Mutations in a nanobody designed against a STAS/SEC14 domain-containing protein

The target is a STAS/SEC14 domain-containing protein from Paracoccaceae.

Target sequence: MPHRYRIQPERELATFLFNGKLTVAEGAELFLDYVRAADFNPQHVMLCDARGVTEIEASFLSIFTKVARLAPELSRFRHPVVSVVLVSNQTVFGYVRMLEQILDMTTVIKMRPVWTEEEALALAGRTELSFASLFAT

Starting nanobody, numbered sequentially along the chain: QVQLVESGGGLVQAEGSLRLSCLVSGDDIDDVALGWYRQAPGKQREFVARIYVYRPIAYADSVRGRFTISKDNSKKTLYLQMGSLQPEDTAVYYCRLARRGVYWGQGTQVTVSS

The two are predicted to dock like this:
């Protein structure tokens, strides 16, 4: 799978890695798998590496509709939580900003697109100097 | 653009106390990540403390129990209350803010004499 996640309970963190072409359906499916995981904790910070995304197949309507259909799962987030998304190009940044706005209207998830590992680690509340140890397999 | 101005540094005797301030210009600080870092001569900059609404307050082990980070959202000011100061706490102390970018202050010197 070009898209995967890992829950790190000892760090109160969930990491997500996205590569290649990403569709709204694939993103939603990965999120559902995460929320349904046995060690899911809605208070864990979500840290996403999307620098490998080369194409997004999405629209405002498709994102909005999918977020609405995921309302039961999104309601499991009862307290504000941050989802930090590291991007490397303007097109991906724009889609993440669109998702941020939709989530702000309908959930307690605060999505934040950023451009550097330093920014991402800081907004995720991490003290590590790079992604390396957090995304190691 | 966000600007950070530290103040409150100075010369203090060992076992003394200081309170550092960091004034944030531009925007509210309610949901941004704020922290203190320090750099002693010839050493790498190191983490001291962080306050962030989405995570528990964190301290470096070397300062836990002696330093207290806090903020006043209405004054847009981050604080570091430093107690039981030791000569090894001598450093330039930097305020850091993260929102959509990372911003650093210019630093304030803290010198602890024996």
């Amino acid at each position: 799978m070009p898209h995967r996640y890992r829950i790190q309970p000892e760090r109160e963190l969930a990491t997500f890695l996205f590569n290649g072409k990403l569709t709204v359906a694939e993103g939603a499916e990965l999120f559902l798998d995460y929320v349904r995981a046995a060690d899911f904790n809605p208070q864990h910070v979500m840290l996403c590496d999307a620098r490998g995304v080369t194409e997004i197949e999405a629209s405002f309507l498709s994102i909005f509709t999918k977020v609405a259909r995921l309302a039961p799962e999104l309601s499991r987030f009862r307290h504000p939580v941050v989802s930090v998304v590291l991007v490397s190009n303007q097109t991906v940044f724009g889609y993440v900003r669109m998702l941020e706005q939709i989530l702000d209207m309908t959930t307690v998830i605060k999505m934040r697109p950023v451009w550097t590992e330093e920014e991402a680690l800081a907004l995720a509340g991490r003290t590590e100097l790079s992604f390396a140890s957090l995304f190691a397999t | 653009q966000v600007q950070l101005v530290e103040s409150g540094g100075g010369l203090v005797q060992a076992e003394g106390s200081l309170r550092l301030s960091c004034l944030v210009s531009g925007d509210d600080i309610d949901d941004v990540a704020l922290g203190w870092y320090r750099q002693a001569p010839g050493k790498q900059r190191e983490f001291v403390a962080r306050i962030y609404v989405y995570r528990p307050i964190a301290y470096a082990d070397s300062v836990r129990g002696r330093f207290t980070i806090s903020k006043d959202n209405s004054k847009k000011t981050l604080y570091l209350q430093m107690g039981s100061l030791q000569p090894e706490d001598t450093a330039v102390y930097y305020c850091r803010l993260a929102r959509r970018g990372v911003y650093w202050g210019q630093g304030t010197q803290v010198t602890v004499s024996s």

All structures and binding effects described here are computed predictions rather than measurements.

Round 1 places Asp31Glu and Arg100Asn on the binder, and predicted binding rises. The starting design has no reliable placement on the target. Now Glu31 in CDR1 forms a salt bridge with target Arg112, perhaps through its longer reach, and Asn100 in CDR3 makes a backbone hydrogen bond to target Glu119. Either mutation could be responsible, and this variant becomes the parent.

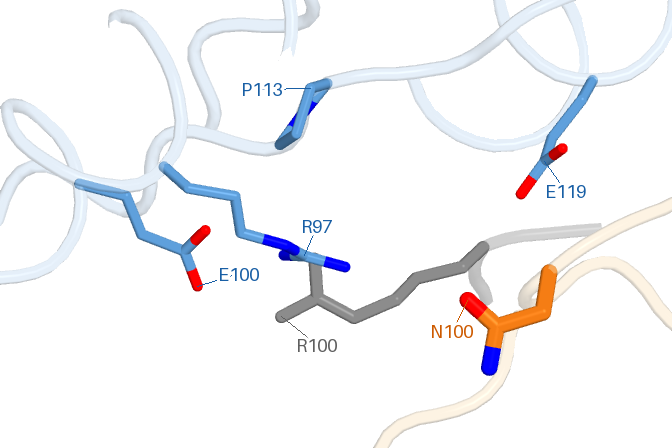
Arg100Asn, with the old side chain gray, the new one orange, and target Arg97, Glu100, Pro113 and Glu119 blue. In every panel, a dashed line is a polar contact in that particular model; the text counts only contacts that most of the models share.

In round 2, the Ala33Ser and Gly101Ala variant is predicted to bind far less tightly than the parent. Ala33 grazes target Ala122 and Leu123 in the parent, while the Gly101 backbone hydrogen-bonds to target Glu119. The variant cannot be placed reliably. A hydroxyl may suit the nonpolar patch poorly, or alanine may restrict the loop.

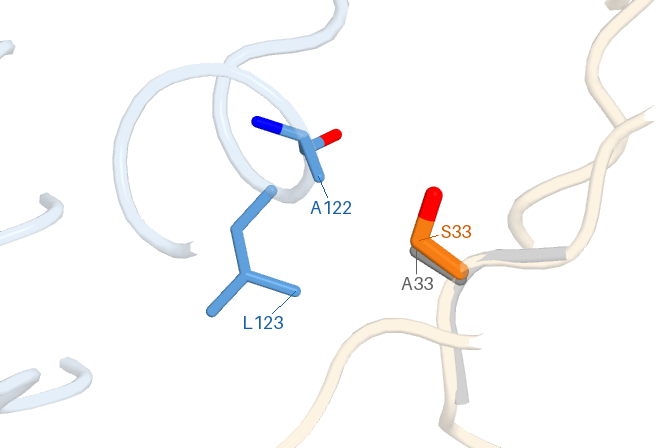
Ala33Ser overlaid on the parent's pose, beside target Ala122 and Leu123.

In round 3, Tyr54Trp, Arg55Phe and Arg99His make for a better predicted binder. In CDR2, Trp54 retains the tyrosine's packing against target Pro80 and Lys110 and adds Val82. Phe55 retains target Val45 and adds Val82, Ala124 and Gly125. His99, like the arginine, only brushes target Glu119. Broader nonpolar packing plausibly outweighs the loss of the binder's Glu31 salt bridge, and all three mutations carry forward.

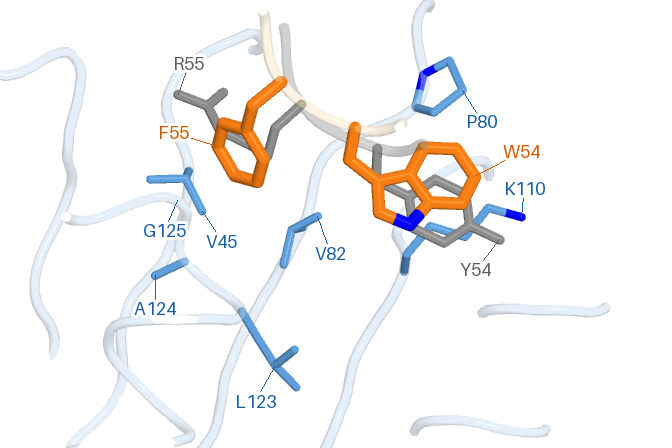
Arg55Phe and Tyr54Trp among target Val45, Pro80, Val82 and Lys110.

Upon Trp54Tyr, Phe55Gln and Val102Ile in round 4, the complex is expected to form about as readily. Tyr54 loses target Val82, Gln55 trades packing for hydrogen bonds to the backbone of target Leu123 and Ala124, and Ile102 packs as valine does. Binder Glu31 regains its salt bridge, while binder Trp104 loses a hydrogen bond to target Glu118. These changes may cancel, and the parent stays.

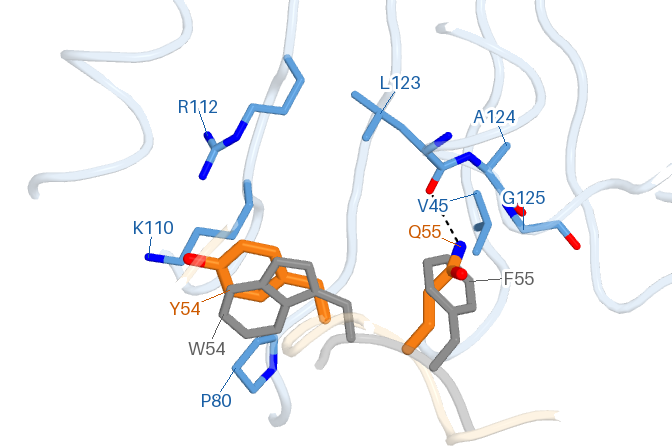
Phe55Gln and Trp54Tyr with target Pro80, Lys110, Leu123 and Ala124.

Under His99Ser, Gly101Arg and Val102Asn in round 5, predicted affinity drops sharply. In the parent, this stretch lies against target Glu118 and Glu119, chiefly through the Gly101 backbone and Val102 packing. The variant has no dependable pose, suggesting that added positive charge cannot replace a close fit, even beside glutamates.

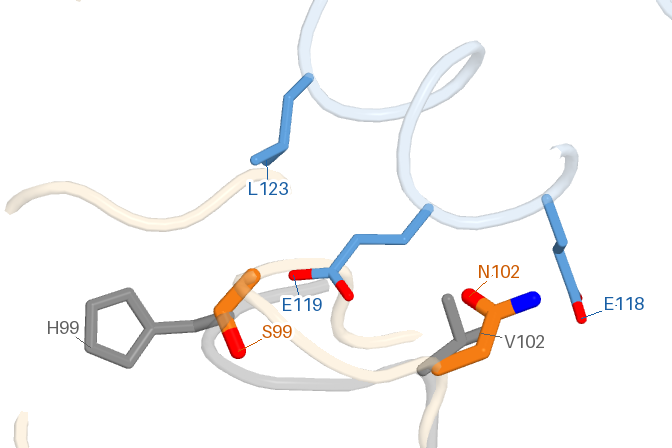
Val102Asn and His99Ser overlaid on the parent's pose, near target Glu118, Glu119 and Leu123.

Round 6 introduces Tyr52Ile, Phe55Arg and Asn100Gly, and predicted binding goes up. Ile52 preserves packing on target Leu123, and Gly100 preserves the backbone bond to target Glu119. Arg55 keeps only Val45 of the phenylalanine's partners but adds a salt bridge to target Glu12. Elsewhere, binder Glu31 pairs with target Lys110 and Arg112, and Ala33 settles against target Leu123, while Trp54 and Trp104 release target Pro80 and Glu118, respectively. Arg55 lacked its salt bridge earlier, so the gain may reflect a joint adjustment of the loops. This variant becomes the parent.

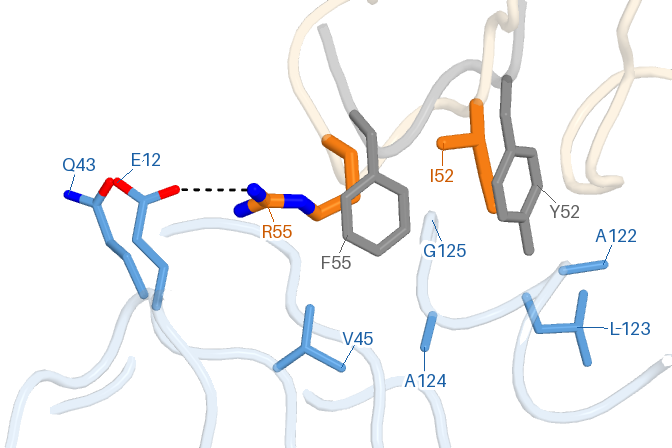
Phe55Arg and Tyr52Ile with target Glu12, Val45 and Leu123.

In round 7, the Trp54Phe, His99Arg and Gly100Asn variant is expected to bind much less tightly. The parent's Trp54 rests against target Val81, Val82, Lys110 and Leu123 and hydrogen-bonds to the Leu123 backbone. The variant's placement is uncertain. Arg99 and Asn100 were both accommodated beside target Glu119 earlier, so suspicion falls on phenylalanine, which is smaller and lacks the indole NH.

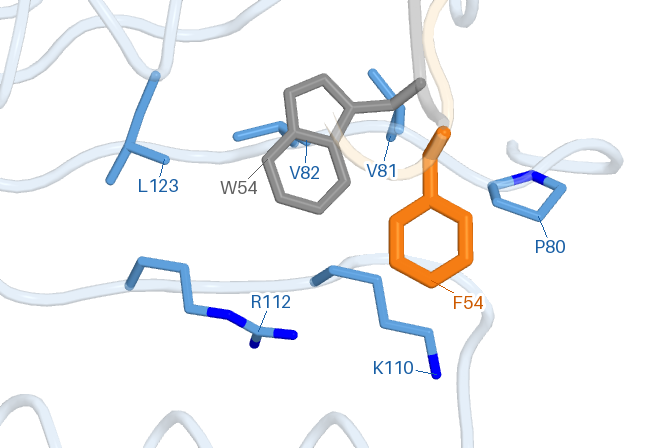
Trp54Phe with target Val81, Val82, Lys110 and Leu123.

In round 8, Ile52Ala, Trp54Phe and Arg96Lys make for a far worse predicted binder. Ile52 and Trp54 both cover target Leu123 in the parent, whereas Arg96 only skims target Ala122. Shrinking both hydrophobic side chains may uncover the leucine, although no trustworthy pose is available to confirm this.

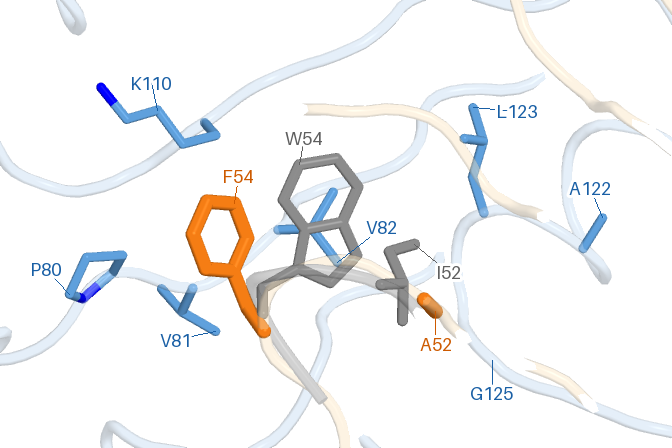
Trp54Phe and Ile52Ala near target Val82, Lys110, Ala122 and Leu123.

Upon Trp54Asn, Arg55Gly and Gly101Asp in round 9, the complex is predicted to form far less readily. No clear binding mode emerges. The mutations remove the indole and the partner of target Glu12, and introduce a negative charge where the parent meets target Glu119. Each could contribute.

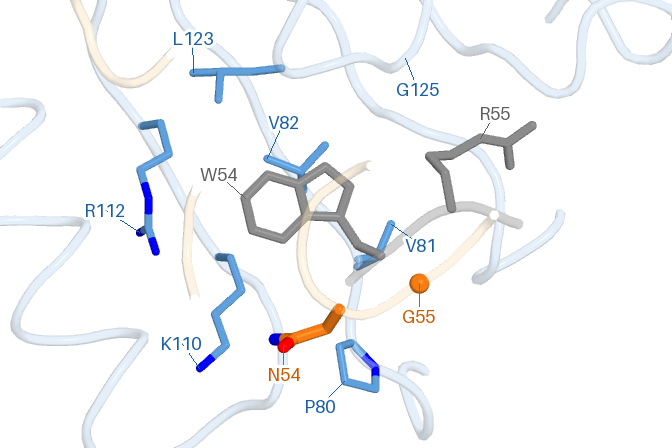
Trp54Asn and Arg55Gly overlaid on the parent's pose, with target Val82, Lys110 and Leu123.

Under Trp54Phe and Arg96Lys in round 10, computed affinity falls steeply. Phe54 lies against target Pro80 and Lys110, giving up Val81, Val82 and Leu123, including the backbone hydrogen bond. The salt bridges from Glu31 to target Lys110 and from Arg55 to target Glu12 also disappear. Lys96 gains one with target Glu118, which apparently cannot compensate.

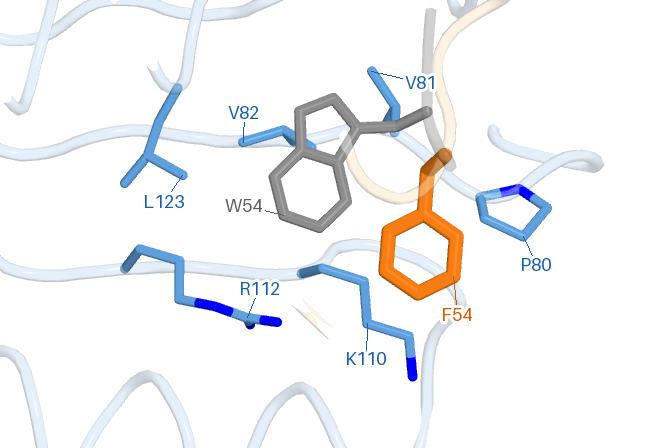
Trp54Phe with target Pro80, Val82, Lys110 and Leu123.

Round 11 brings Ala33Val, Arg50Leu and Val102Thr, and predicted binding is far lower. The parent's Arg50 leans on target Gly125 and hydrogen-bonds to its backbone, a bond the leucine side chain cannot make. Val33 adds bulk beside target Leu123, and Thr102 makes a packing residue more polar. With the variant's pose unresolved, these explanations remain tentative.

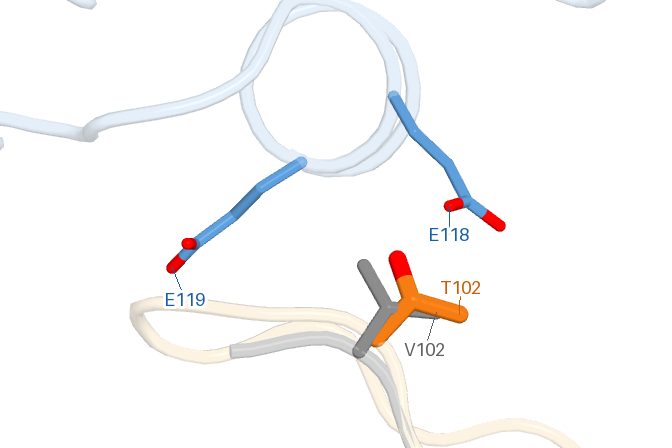
Val102Thr overlaid on the parent's pose, beside target Glu118 and Glu119.

In round 12, the Arg55Tyr, Gly101Tyr and Val102Arg variant is modelled to bind far less tightly. It lacks a reliable pose. Tyrosine cannot reproduce the salt bridge with target Glu12, and the large CDR3 side chains may keep that loop off the target helix bearing Glu118 and Glu119.

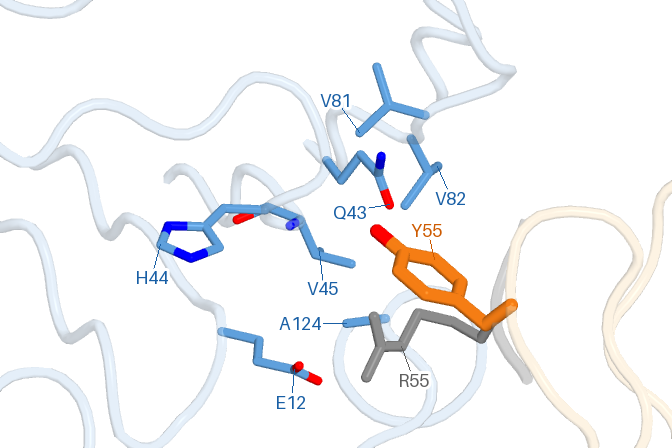
Arg55Tyr overlaid on the parent's pose, with target Glu12, Gln43 and Val45.

In round 13, Ala33Val and Arg55Gln yield a much poorer predicted binder. Val33 touches target Ala122 as well as Leu123, and Gln55 exchanges target Glu12 and Val45 for a hydrogen bond to the Ala124 backbone. Trp54 regains target Pro80, but Glu31 loses target Lys110. The lost salt bridges may outweigh the added packing. Consistent with this, glutamine was tolerated in round 4, where it displaced no salt bridge.

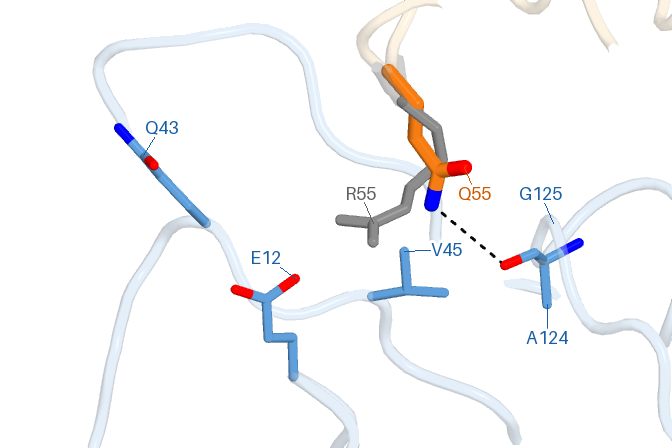
Arg55Gln with target Glu12, Val45 and Ala124.

Upon Ala33Ile, Arg55Ile and Val102Tyr in round 14, the complex is expected to form much less readily. Its geometry is uncertain. Ile55 offers no charge to target Glu12, while the larger residues at binder positions 33 and 102 may crowd the target helix at Leu123, Glu118 and Glu119.

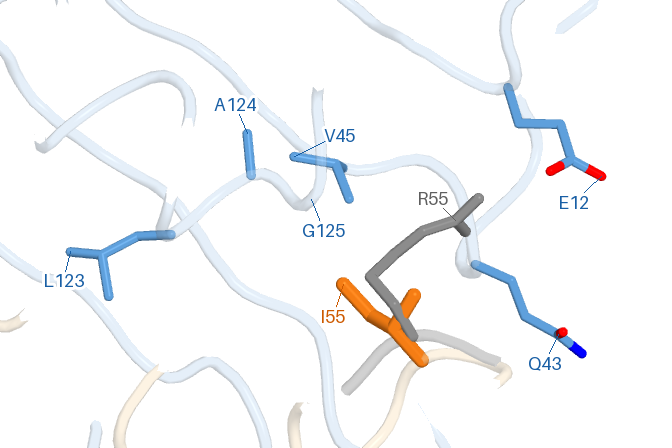
Arg55Ile overlaid on the parent's pose, near target Glu12, Gln43 and Val45.

Under Arg55Tyr, Ala98Leu and Gly101Pro in round 15, predicted affinity declines greatly, and no convincing pose remains. The parent's Ala98 lightly touches target Glu119, Ala122 and Leu123, so leucine may not fit. Proline has no backbone NH to offer target Glu119, and tyrosine again removes the charge facing target Glu12.

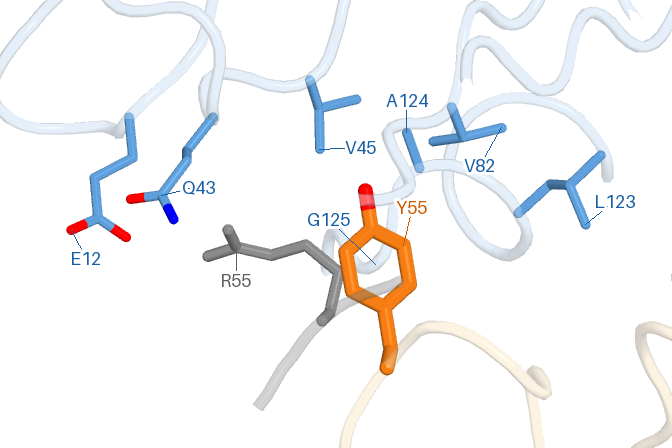
Arg55Tyr with target Glu12, Val45 and Val82.

Round 16 puts Trp54Ile, Arg96Met and Ala98Tyr on the binder, and modelled binding is far weaker. Isoleucine lacks the indole's breadth and its hydrogen bond to target Leu123, and Tyr98 may collide with the helix. The parent's slight contact between Arg96 and target Ala122 explains little, and the variant cannot be positioned with confidence.

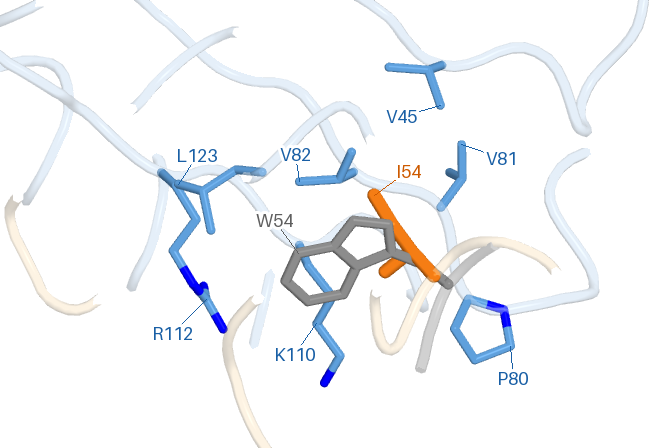
Trp54Ile overlaid on the parent's pose, among target Val81, Val82, Lys110 and Leu123.

In round 17, the Arg50Lys and Trp54Phe variant is predicted to bind far less tightly. Both mutations look conservative, yet they replace the residues that hydrogen-bond to the target backbone at Gly125 and Leu123. The absence of a settled pose suggests that side-chain reach and donor geometry matter here, beyond charge or aromaticity.

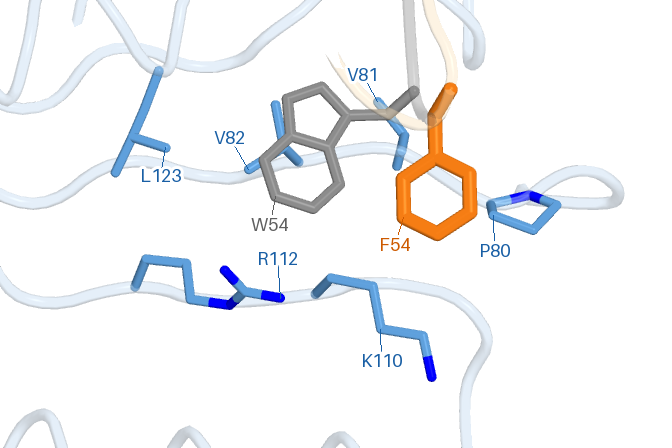
Trp54Phe beside target Val81, Val82, Lys110 and Leu123.

The best design overall is the round 6 variant, which has a confidently modelled interface and is predicted to bind far better than the start. It carries Asp31Glu, Tyr52Ile, Tyr54Trp, Arg99His and Arg100Gly, with Arg55 restored.

Final sequence: QVQLVESGGGLVQAEGSLRLSCLVSGDDIDEVALGWYRQAPGKQREFVARIIVWRPIAYADSVRGRFTISKDNSKKTLYLQMGSLQPEDTAVYYCRLAHGGVYWGQGTQVTVSS

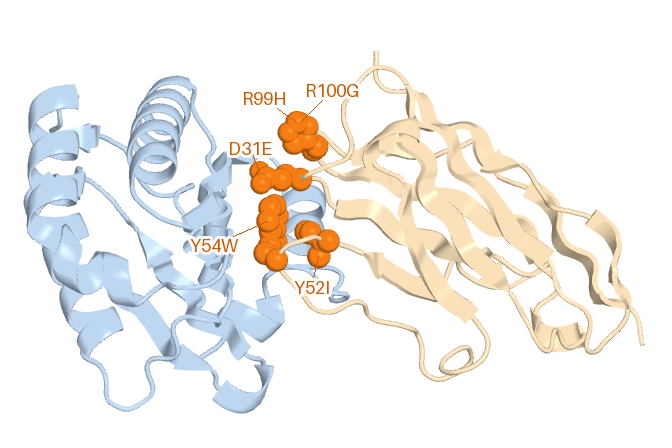
The whole final complex, with the target pale blue, the binder pale orange and side chains that differ from the start as orange spheres.

The predictions favor a binder that surrounds target Leu123 with nonpolar side chains: a small Ala33, an aliphatic Ile52 and Trp54, which also reaches target Val81, Val82 and Lys110 and bonds to the Leu123 backbone. Around this core they favor complementary charges, with Glu31 facing target Lys110 and Arg112, and Arg55 facing target Glu12. Binder Arg50 and framework Phe47 hold the target loop at Gly125 and Thr127, respectively. CDR3 fares best when compact, with the Gly100 and Gly101 backbones bonding to target Glu119 and Val102 resting against target Glu118 and Glu119.

The predictions disfavor replacing binder Gly101, enlarging Ala33 or Ala98, changing Arg50, substituting phenylalanine or smaller residues for Trp54, and removing Arg55 once its salt bridge has formed. Because every round combines mutations, these preferences are inferences, and none is established for a single residue alone.